# Tuning a minibinder against 8-oxo-dGTP diphosphatase

The target is a bacterial 8-oxo-dGTP diphosphatase, an enzyme that clears oxidized nucleotides.

Target sequence: MKTIHVAAAIILDGNKILACQRGYGEFKGGWEFPGGKLEPNETAEQACIREIKEELSVDIEVARHLYTAEHDYDTFHLSMDCFVCSIVSGTIVDTEHEDMKWLPLDNLWSVDWLPADIKVVGAIEASLA

Starting binder: NQEEELKELIKTLKRLYRKVMEFAEELAKTDPGDPAAEDLIEIIIILMRKMAKIYRKIVEIIEQQQ

A model of the two together, with the target as the first chain:
Amino acid sequence: MKTIHVAAAIILDGNKILACQRGYGEFKGGWEFPGGKLEPNETAEQACIREIKEELSVDIEVARHLYTAEHDYDTFHLSMDCFVCSIVSGTIVDTEHEDMKWLPLDNLWSVDWLPADIKVVGAIEASLA
Amino acid sequence: NQEEELKELIKTLKRLYRKVMEFAEELAKTDPGDPAAEDLIEIIIILMRKMAKIYRKIVEIIEQQQ
């Protein structure tokens, strides 16, 4: 089974994190942390920064690596590196997602997370305990 | 207030229950040796642990109402 490597941003602003609803494809309507596939010769941290700039038009600073989610889908294995981030410049302009929400850390389960992202939410809550 | 908090907790609980049932149905269709089964089990456990915490919070609120 082919492994697809992605990077995802846990963008923190105060006590809230950014959740994004997919607007197209097989997983349309599901909620996820924003990010995307690594490009050749790119580290996961570099991909995280690049993808957020492309998707949300903001510059982020990566504070730390939180978690690597591993998940088997039908035709591929997902390996997703998740980074705690903050916005350092720009205002979010999102034309790619169907919806976005800033979720308080005490209400992270108010949206329907995609399967791999459920594992990430679990890791976030474990890191807060 | 506590009435609004209870409503939100119950709403979240219902959402998590629905997700658990969806993943349980998928697990029932998955071969026991398939690595996907382990992913589904892990996710179900995460959701059920959160549901347990919500139940405990609901009980705490009810007990505080005298």
């Amino acid at each position: 089974m082919k492994t697809i490597h992605v990077a995802a941003a846990i963008i923190l602003d105060g006590n809230k994190i950014l959740a994004c609803q997919r607007g197209y494809g097989e997983f349309k309507g599901g909620w996820e942390f924003p990010g995307g596939k690594l490009e050749p010769n790119e580290t996961a941290e570099q991909a995280c920064i690049r993808e957020i700039k492309e998707e949300l038009s903001v510059d982020i600073e990566v504070a730390r690596h939180l978690y690597t989610a591993e998940h088997d889908y039908d035709t591929f294995h997902l390996s997703m590196d998740c980074f705690v981030c903050s916005i350092v410049s720009g205002t979010i302009v999102d034309t790619e997602h169907e919806d976005m929400k800033w979720l308080p850390l005490d209400n992270l389960w108010s949206v329907d997370w995609l399967p791999a992202d459920i594992k990430v939410v679990g890791a976030i809550e474990a890191s807060l305990a | 207030n506590q009435e609004e908090e209870l409503k939100e907790l119950i709403k979240t609980l219902k959402r998590l229950y629905r997700k658990v049932m969806e993943f349980a149905e998928e697990l029932a269709k998955t071969d026991p040796g398939d690595p996907a089964a382990e992913d589904l089990i892990e996710i179900i456990i995460i959701l059920m642990r959160k549901m347990a915490k919500i139940y405990r919070k609901i009980v705490e609120i009810i007990e505080q109402q005298q």

The target's site combines hydrophobic W109, P115 and I118 with charged D112, K119 and E125, and includes a strand and loop running from H71 to D74. The binder presents two helices and has 66 residues, so any higher residue number belongs to the target. All structures and binding outcomes here are computational estimates, and none has been measured.

## 1. T12I + I43L

Binder T12, on helix 1, rests against target W109, while I43, on helix 2, meets P115, I118 and K119. The pair is predicted to stabilize the complex, and this variant becomes the parent sequence. I12 also reaches S110, L43 keeps the same partners, and binder K19 replaces R15 in a salt bridge to D112. A more hydrophobic neighbour may suit W109, though neither mutation is tested alone.

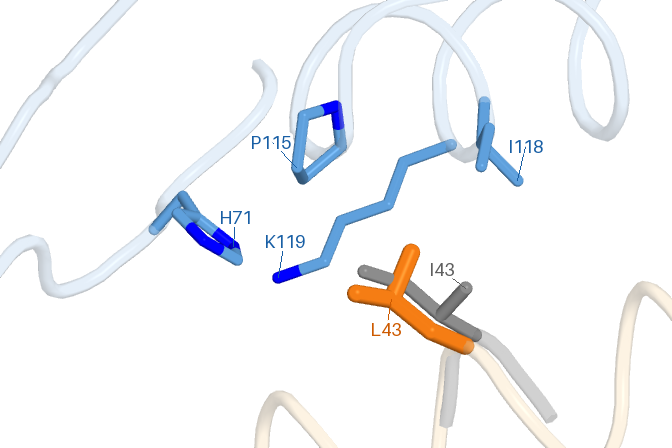
I43L beside target H71, P115, I118 and K119, with the old side chain gray, the new orange and target residues blue. Each close-up shows one of several predicted models, with close polar atoms joined by dashes; the text follows the consensus of the predictions, so the two can differ.

## 2. L16Q + F23L + D39S + K50R

On helix 1, L16 grazes target W109 and F23 covers P115 and I118. On helix 2, D39 engages H71, D72 and K119, while K50 touches W109 and pairs with E125. Predicted affinity is far lower, so the parent sequence stays. No reliable bound structure emerges, and the four effects cannot be separated.

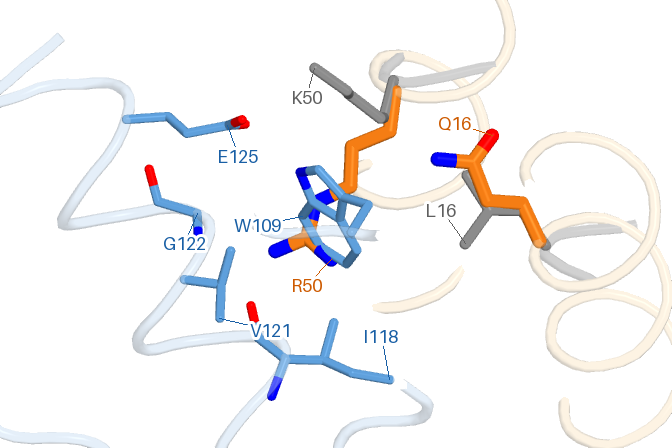
K50R and L16Q overlaid on the parent's pose, near target W109, I118 and E125.

## 3. D39S

Binder D39 touches H71, hydrogen-bonds to the D72 backbone and forms a salt bridge with K119, despite lying near D72's negative charge. Serine brings a large predicted loss. The binder's placement becomes uncertain, perhaps because this parent depends on the bridge to K119.

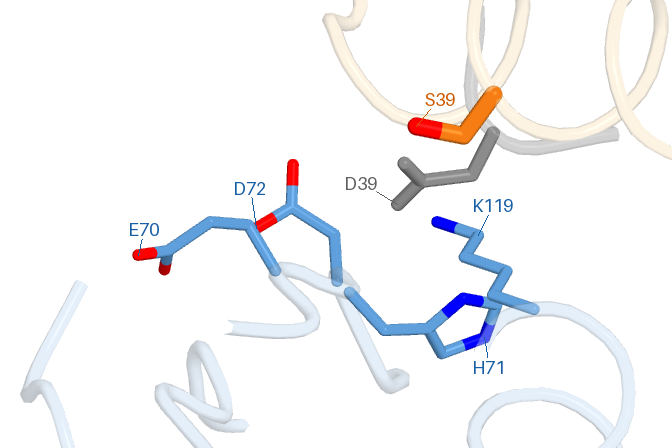
D39S overlaid on the parent's pose, near target H71, D72 and K119.

## 4. R15E + Q64E

R15, on helix 1, hydrogen-bonds to the target backbone at W109 and S110 and lies against V111 and D112; Q64 has no lasting target contact. The modelled interface deteriorates sharply. Neither glutamate holds the target, although binder R18 now pairs with D112. Lost loop contacts and repulsion between E15 and D112 are likely causes.

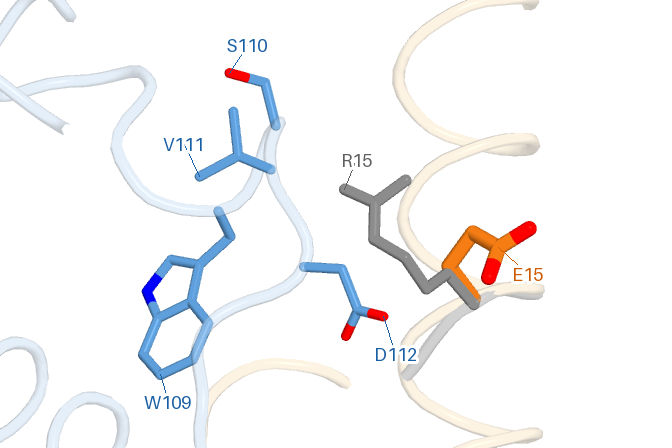
R15E beside target W109, S110, V111 and D112.

## 5. F23L + L43F

Binder F23 and L43 share target P115 and I118, and L43 also meets K119. The variant comes out far behind in the prediction. It has no dependable pose, but moving the aromatic ring between helices may spoil the fit over this patch.

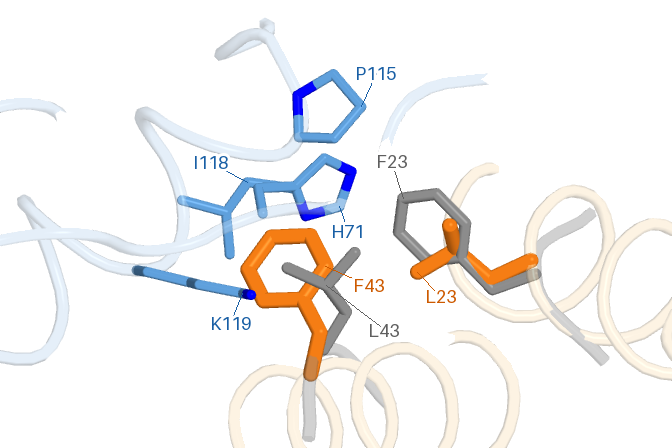
L43F and F23L overlaid on the parent's pose, near target H71, P115, I118 and K119.

## 6. I12L + R15N + D39E + L43F

Binder I12 and R15 hold the W109–D112 loop, while D39 and L43 both contact K119 among other partners. These mutations are predicted to destabilize the complex severely. No trustworthy structure explains why, though L43F, shared with variant 5, is one suspect.

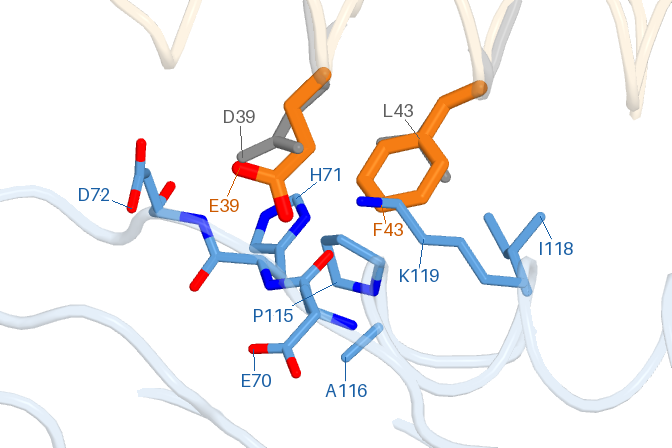
D39E and L43F overlaid on the parent's pose, near target H71, D72, P115, I118 and K119.

## 7. A36V

A36, on helix 2, only brushes target D72. Predicted affinity is lower with valine. V36 finds no lasting target contact, and its branched side chain may suit the helix less well than alanine.

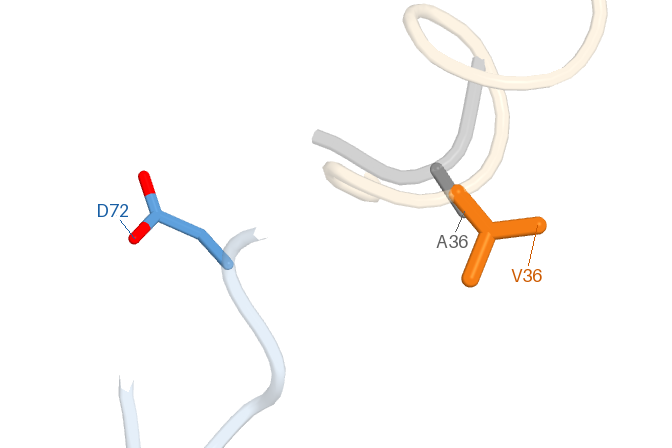
A36V beside target D72.

## 8. P35G

Neighbouring binder P35 also makes only glancing contact with D72. The result is a predicted gain, and G35 joins the parent sequence. Contact remains marginal and does not explain the gain; glycine might let the start of helix 2 settle differently.

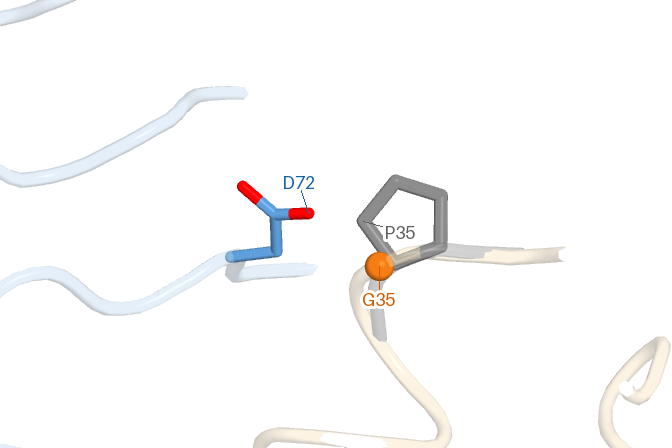
P35G beside target D72.

## 9. E4D + D39S

E4, on helix 1, has no regular target partner, whereas D39 still engages H71, D72 and K119. The predicted loss is large. S39 keeps the H71 contact and the D72 backbone bond but cannot form the K119 salt bridge, which again seems important in this background.

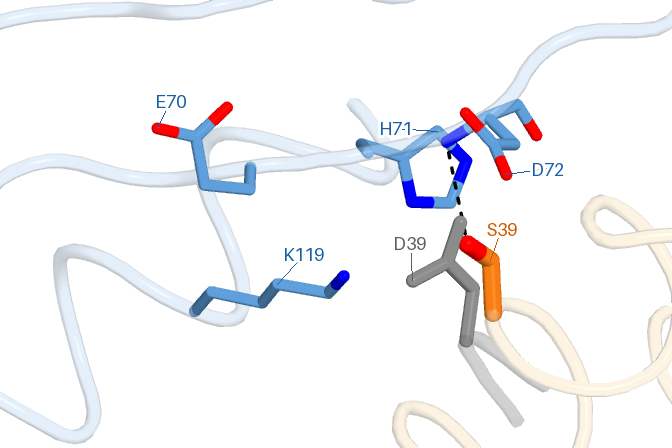
D39S beside target H71, D72 and K119.

## 10. A36V + D39S

Binder A36 skims D72, next to the contacts of D39 with H71, D72 and K119. This combination falls far behind in the prediction. V36 now lies against D72 and Y73, but the added packing apparently cannot make up for the missing salt bridge.

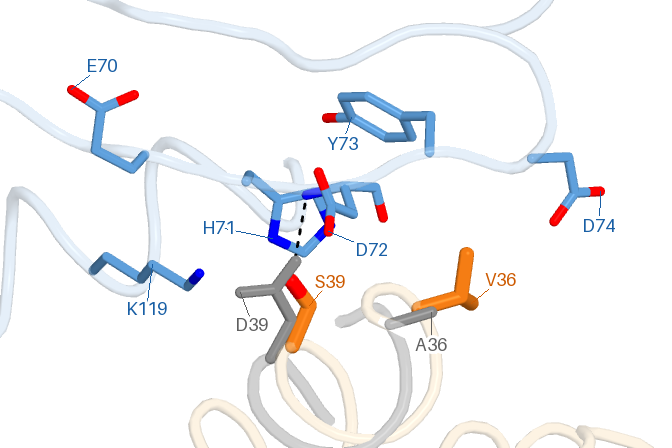
D39S and A36V beside target H71, D72, Y73 and K119.

## 11. K11R + R15M

On helix 1, K11 makes no persistent target contact, while R15 bonds to the W109 backbone and touches V111 and D112. The modelled interface improves, and both mutations are kept. M15 preserves the packing, R11 hydrogen-bonds to the S110 backbone, and binder K19 gains a bond to the W113 backbone. Several residues now appear to share the work that R15 did.

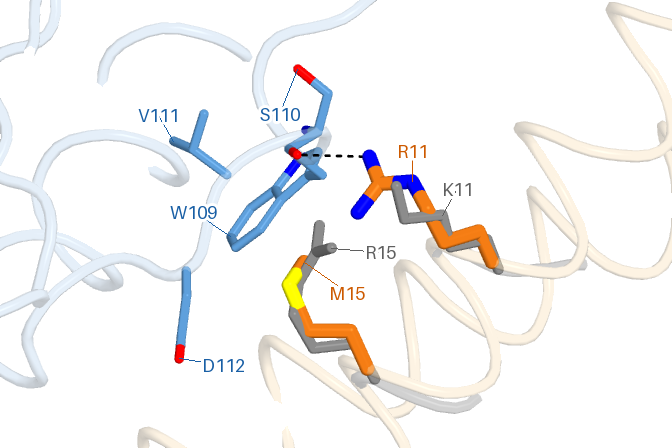
R15M and K11R beside target W109, S110, V111 and D112.

## 12. E26H + D39S + L43V + K50I

E26, on helix 1, sits near the similarly charged target D74. D39 pairs with K119, L43 touches H71, P115, I118 and K119, and K50 meets W109 and E125. Predicted affinity is higher, and all four mutations enter the parent sequence.

H26 hydrogen-bonds to D74, S39 holds H71 and D72, V43 touches I118 and K119, and I50 rests on W109. Two salt bridges disappear, but so do the close approaches of binder E26, D34 and D39 to target acids. That relief, or the altered packing, may explain why D39S is tolerated here, although no single mutation can take the credit.

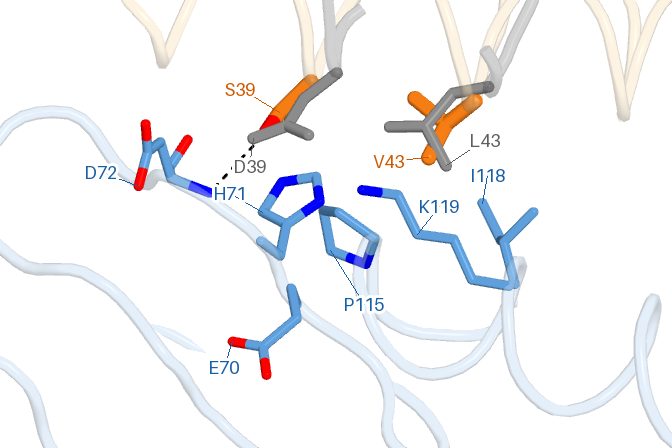
L43V and D39S beside target H71, D72, P115, I118 and K119.

## 13. E42P + V43D

E42, on helix 2, forms a salt bridge with K119, and V43 lies against I118 and K119. The pair is predicted to destabilize the complex greatly. D43 takes over the bridge, but H26 loses its bond to D74. Proline probably strains the helix, and a charge beside P115 and I118 may be costly to bury.

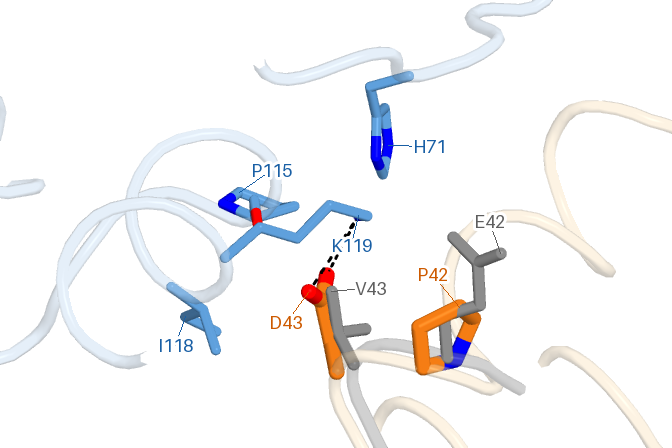
V43D and E42P beside target H71, P115, I118 and K119.

## 14. E8G + F23M + V43I + I46R

Binder E8 lightly touches N107 and S110. F23, V43 and I46 converge on target I118, with I46 also meeting W109 and K119. A large predicted loss follows, with no credible bound arrangement. Arginine on a hydrophobic patch beside positive K119 is a plausible cause, but it is not isolated.

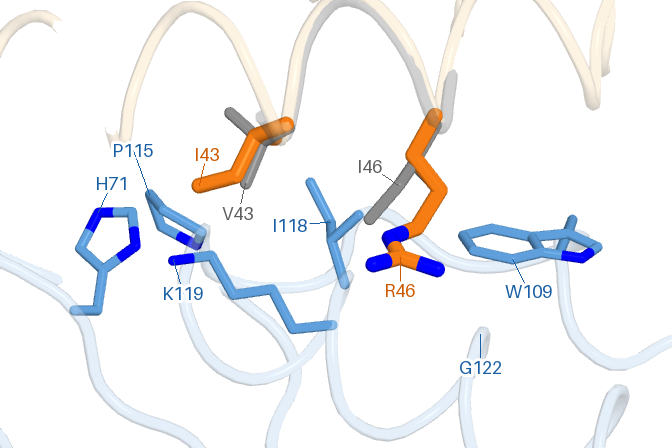
I46R and V43I overlaid on the parent's pose, near target W109, P115, I118 and K119.

## 15. V43F

Binder V43 sits against I118 and K119. With phenylalanine, the modelled interface deteriorates badly. The ring reaches H71 and P115 but leaves I118, and binder I12, K19 and H26 each lose a contact. Its bulk seems to shift the binder, consistent with variants 5 and 6.

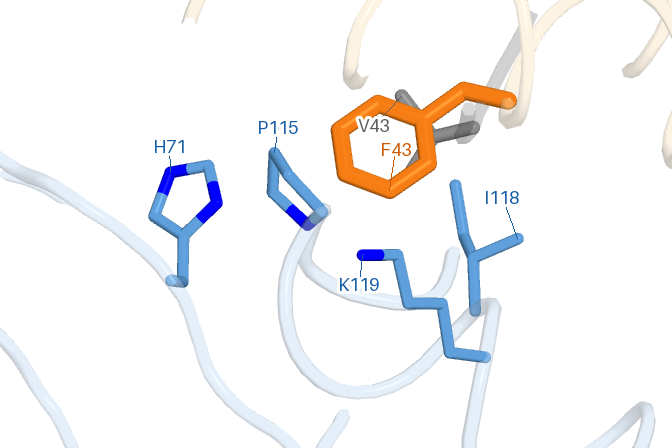
V43F beside target H71, P115, I118 and K119.

## 16. E8R + I50L

Binder E8 grazes N107 and S110, and I50 leans on W109. The variant comes out behind in the prediction. R8 hydrogen-bonds to N107 and L50 retains W109, but R11 releases S110, I46 leaves W109 and E42 loses its packing against K119. The new bond may be worth less than the lost contacts.

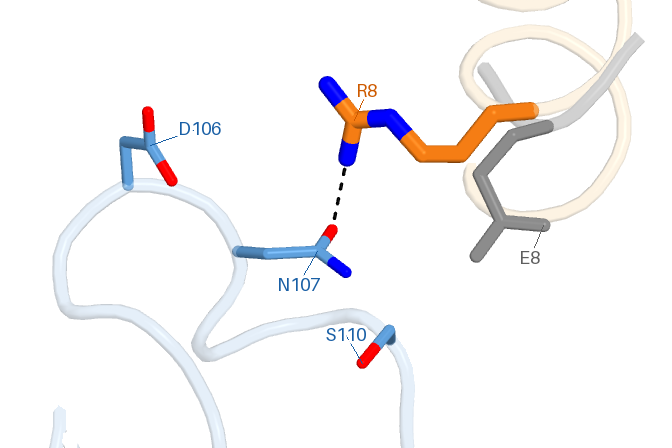
E8R beside target D106, N107 and S110.

## 17. Y17E + L40A + Y55F + R56Q

Neither Y17 on helix 1 nor the three helix 2 residues contact the target consistently. Predicted affinity is lower. The replacements also stay off the target, yet binder F23, V43 and L47 each lose a contact, suggesting an indirect effect on how the helices sit.

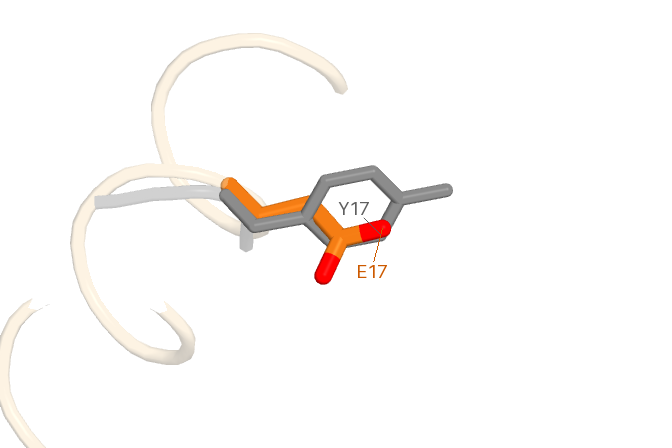
Y17E, with no target residue close enough to draw.

## 18. S39Q

Binder S39 touches H71 and D72 and bonds to the D72 backbone. Glutamine produces a large predicted loss. Those contacts all persist, so they explain little; one clue is that binder D34 returns close to D72, where the charges may repel.

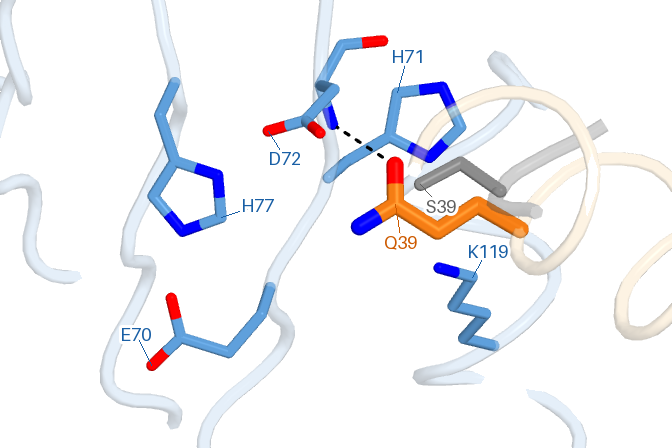
S39Q beside target H71, D72, H77 and K119.

## 19. R11Y + E42M

Binder R11 bonds to the S110 backbone, and E42 pairs with K119. Predicted affinity is much lower. The binder cannot be placed reliably, possibly because each helix gives up a polar anchor.

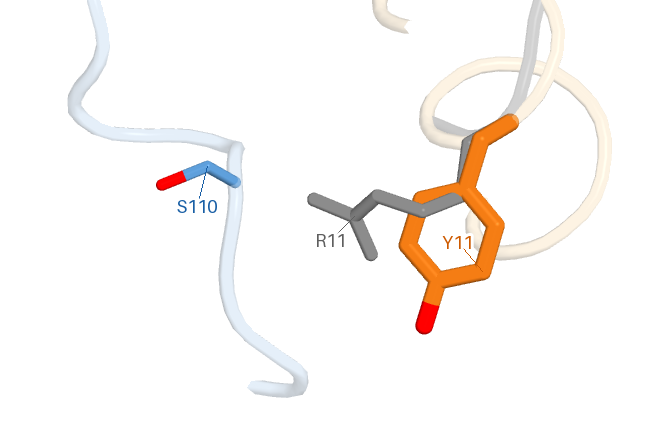
R11Y overlaid on the parent's pose, near target S110.

## What the target wants

The best design is variant 12, which comes out far ahead of the start in the prediction and has a confidently modelled interface. It carries K11R + T12I + R15M + E26H + P35G + D39S + I43V + K50I.

Final binder: NQEEELKELIRILKMLYRKVMEFAEHLAKTDPGDGAAESLIEVIIILMRIMAKIYRKIVEIIEQQQ

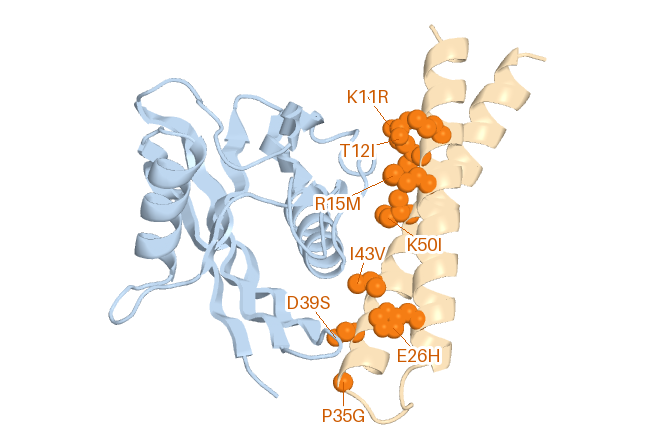
The final complex, with the target pale blue, the binder pale orange and side chains that differ from the start as orange spheres.

The predictions favor a hydrophobic face, with binder I12, F23, V43, I46, L47 and I50 covering target W109, P115 and I118. Position 43 suits a modest aliphatic side chain. Along the target's S110–W113 loop, the favored arrangement has M15 for packing, R11 and K19 for backbone hydrogen bonds, and R18 and K19 opposite D112.

Near target D72 and D74, the predictions favor H26 and a small S39 as part of a combination, with E42 still pairing with K119, and prefer glycine at 35 and alanine at 36. They disfavor phenylalanine at 43, glutamine at 39 and removing D39 without accompanying changes that compensate. With less certainty, since these mutations come in groups, they also argue against an acid at 15, proline at 42 and charges at 43 or 46.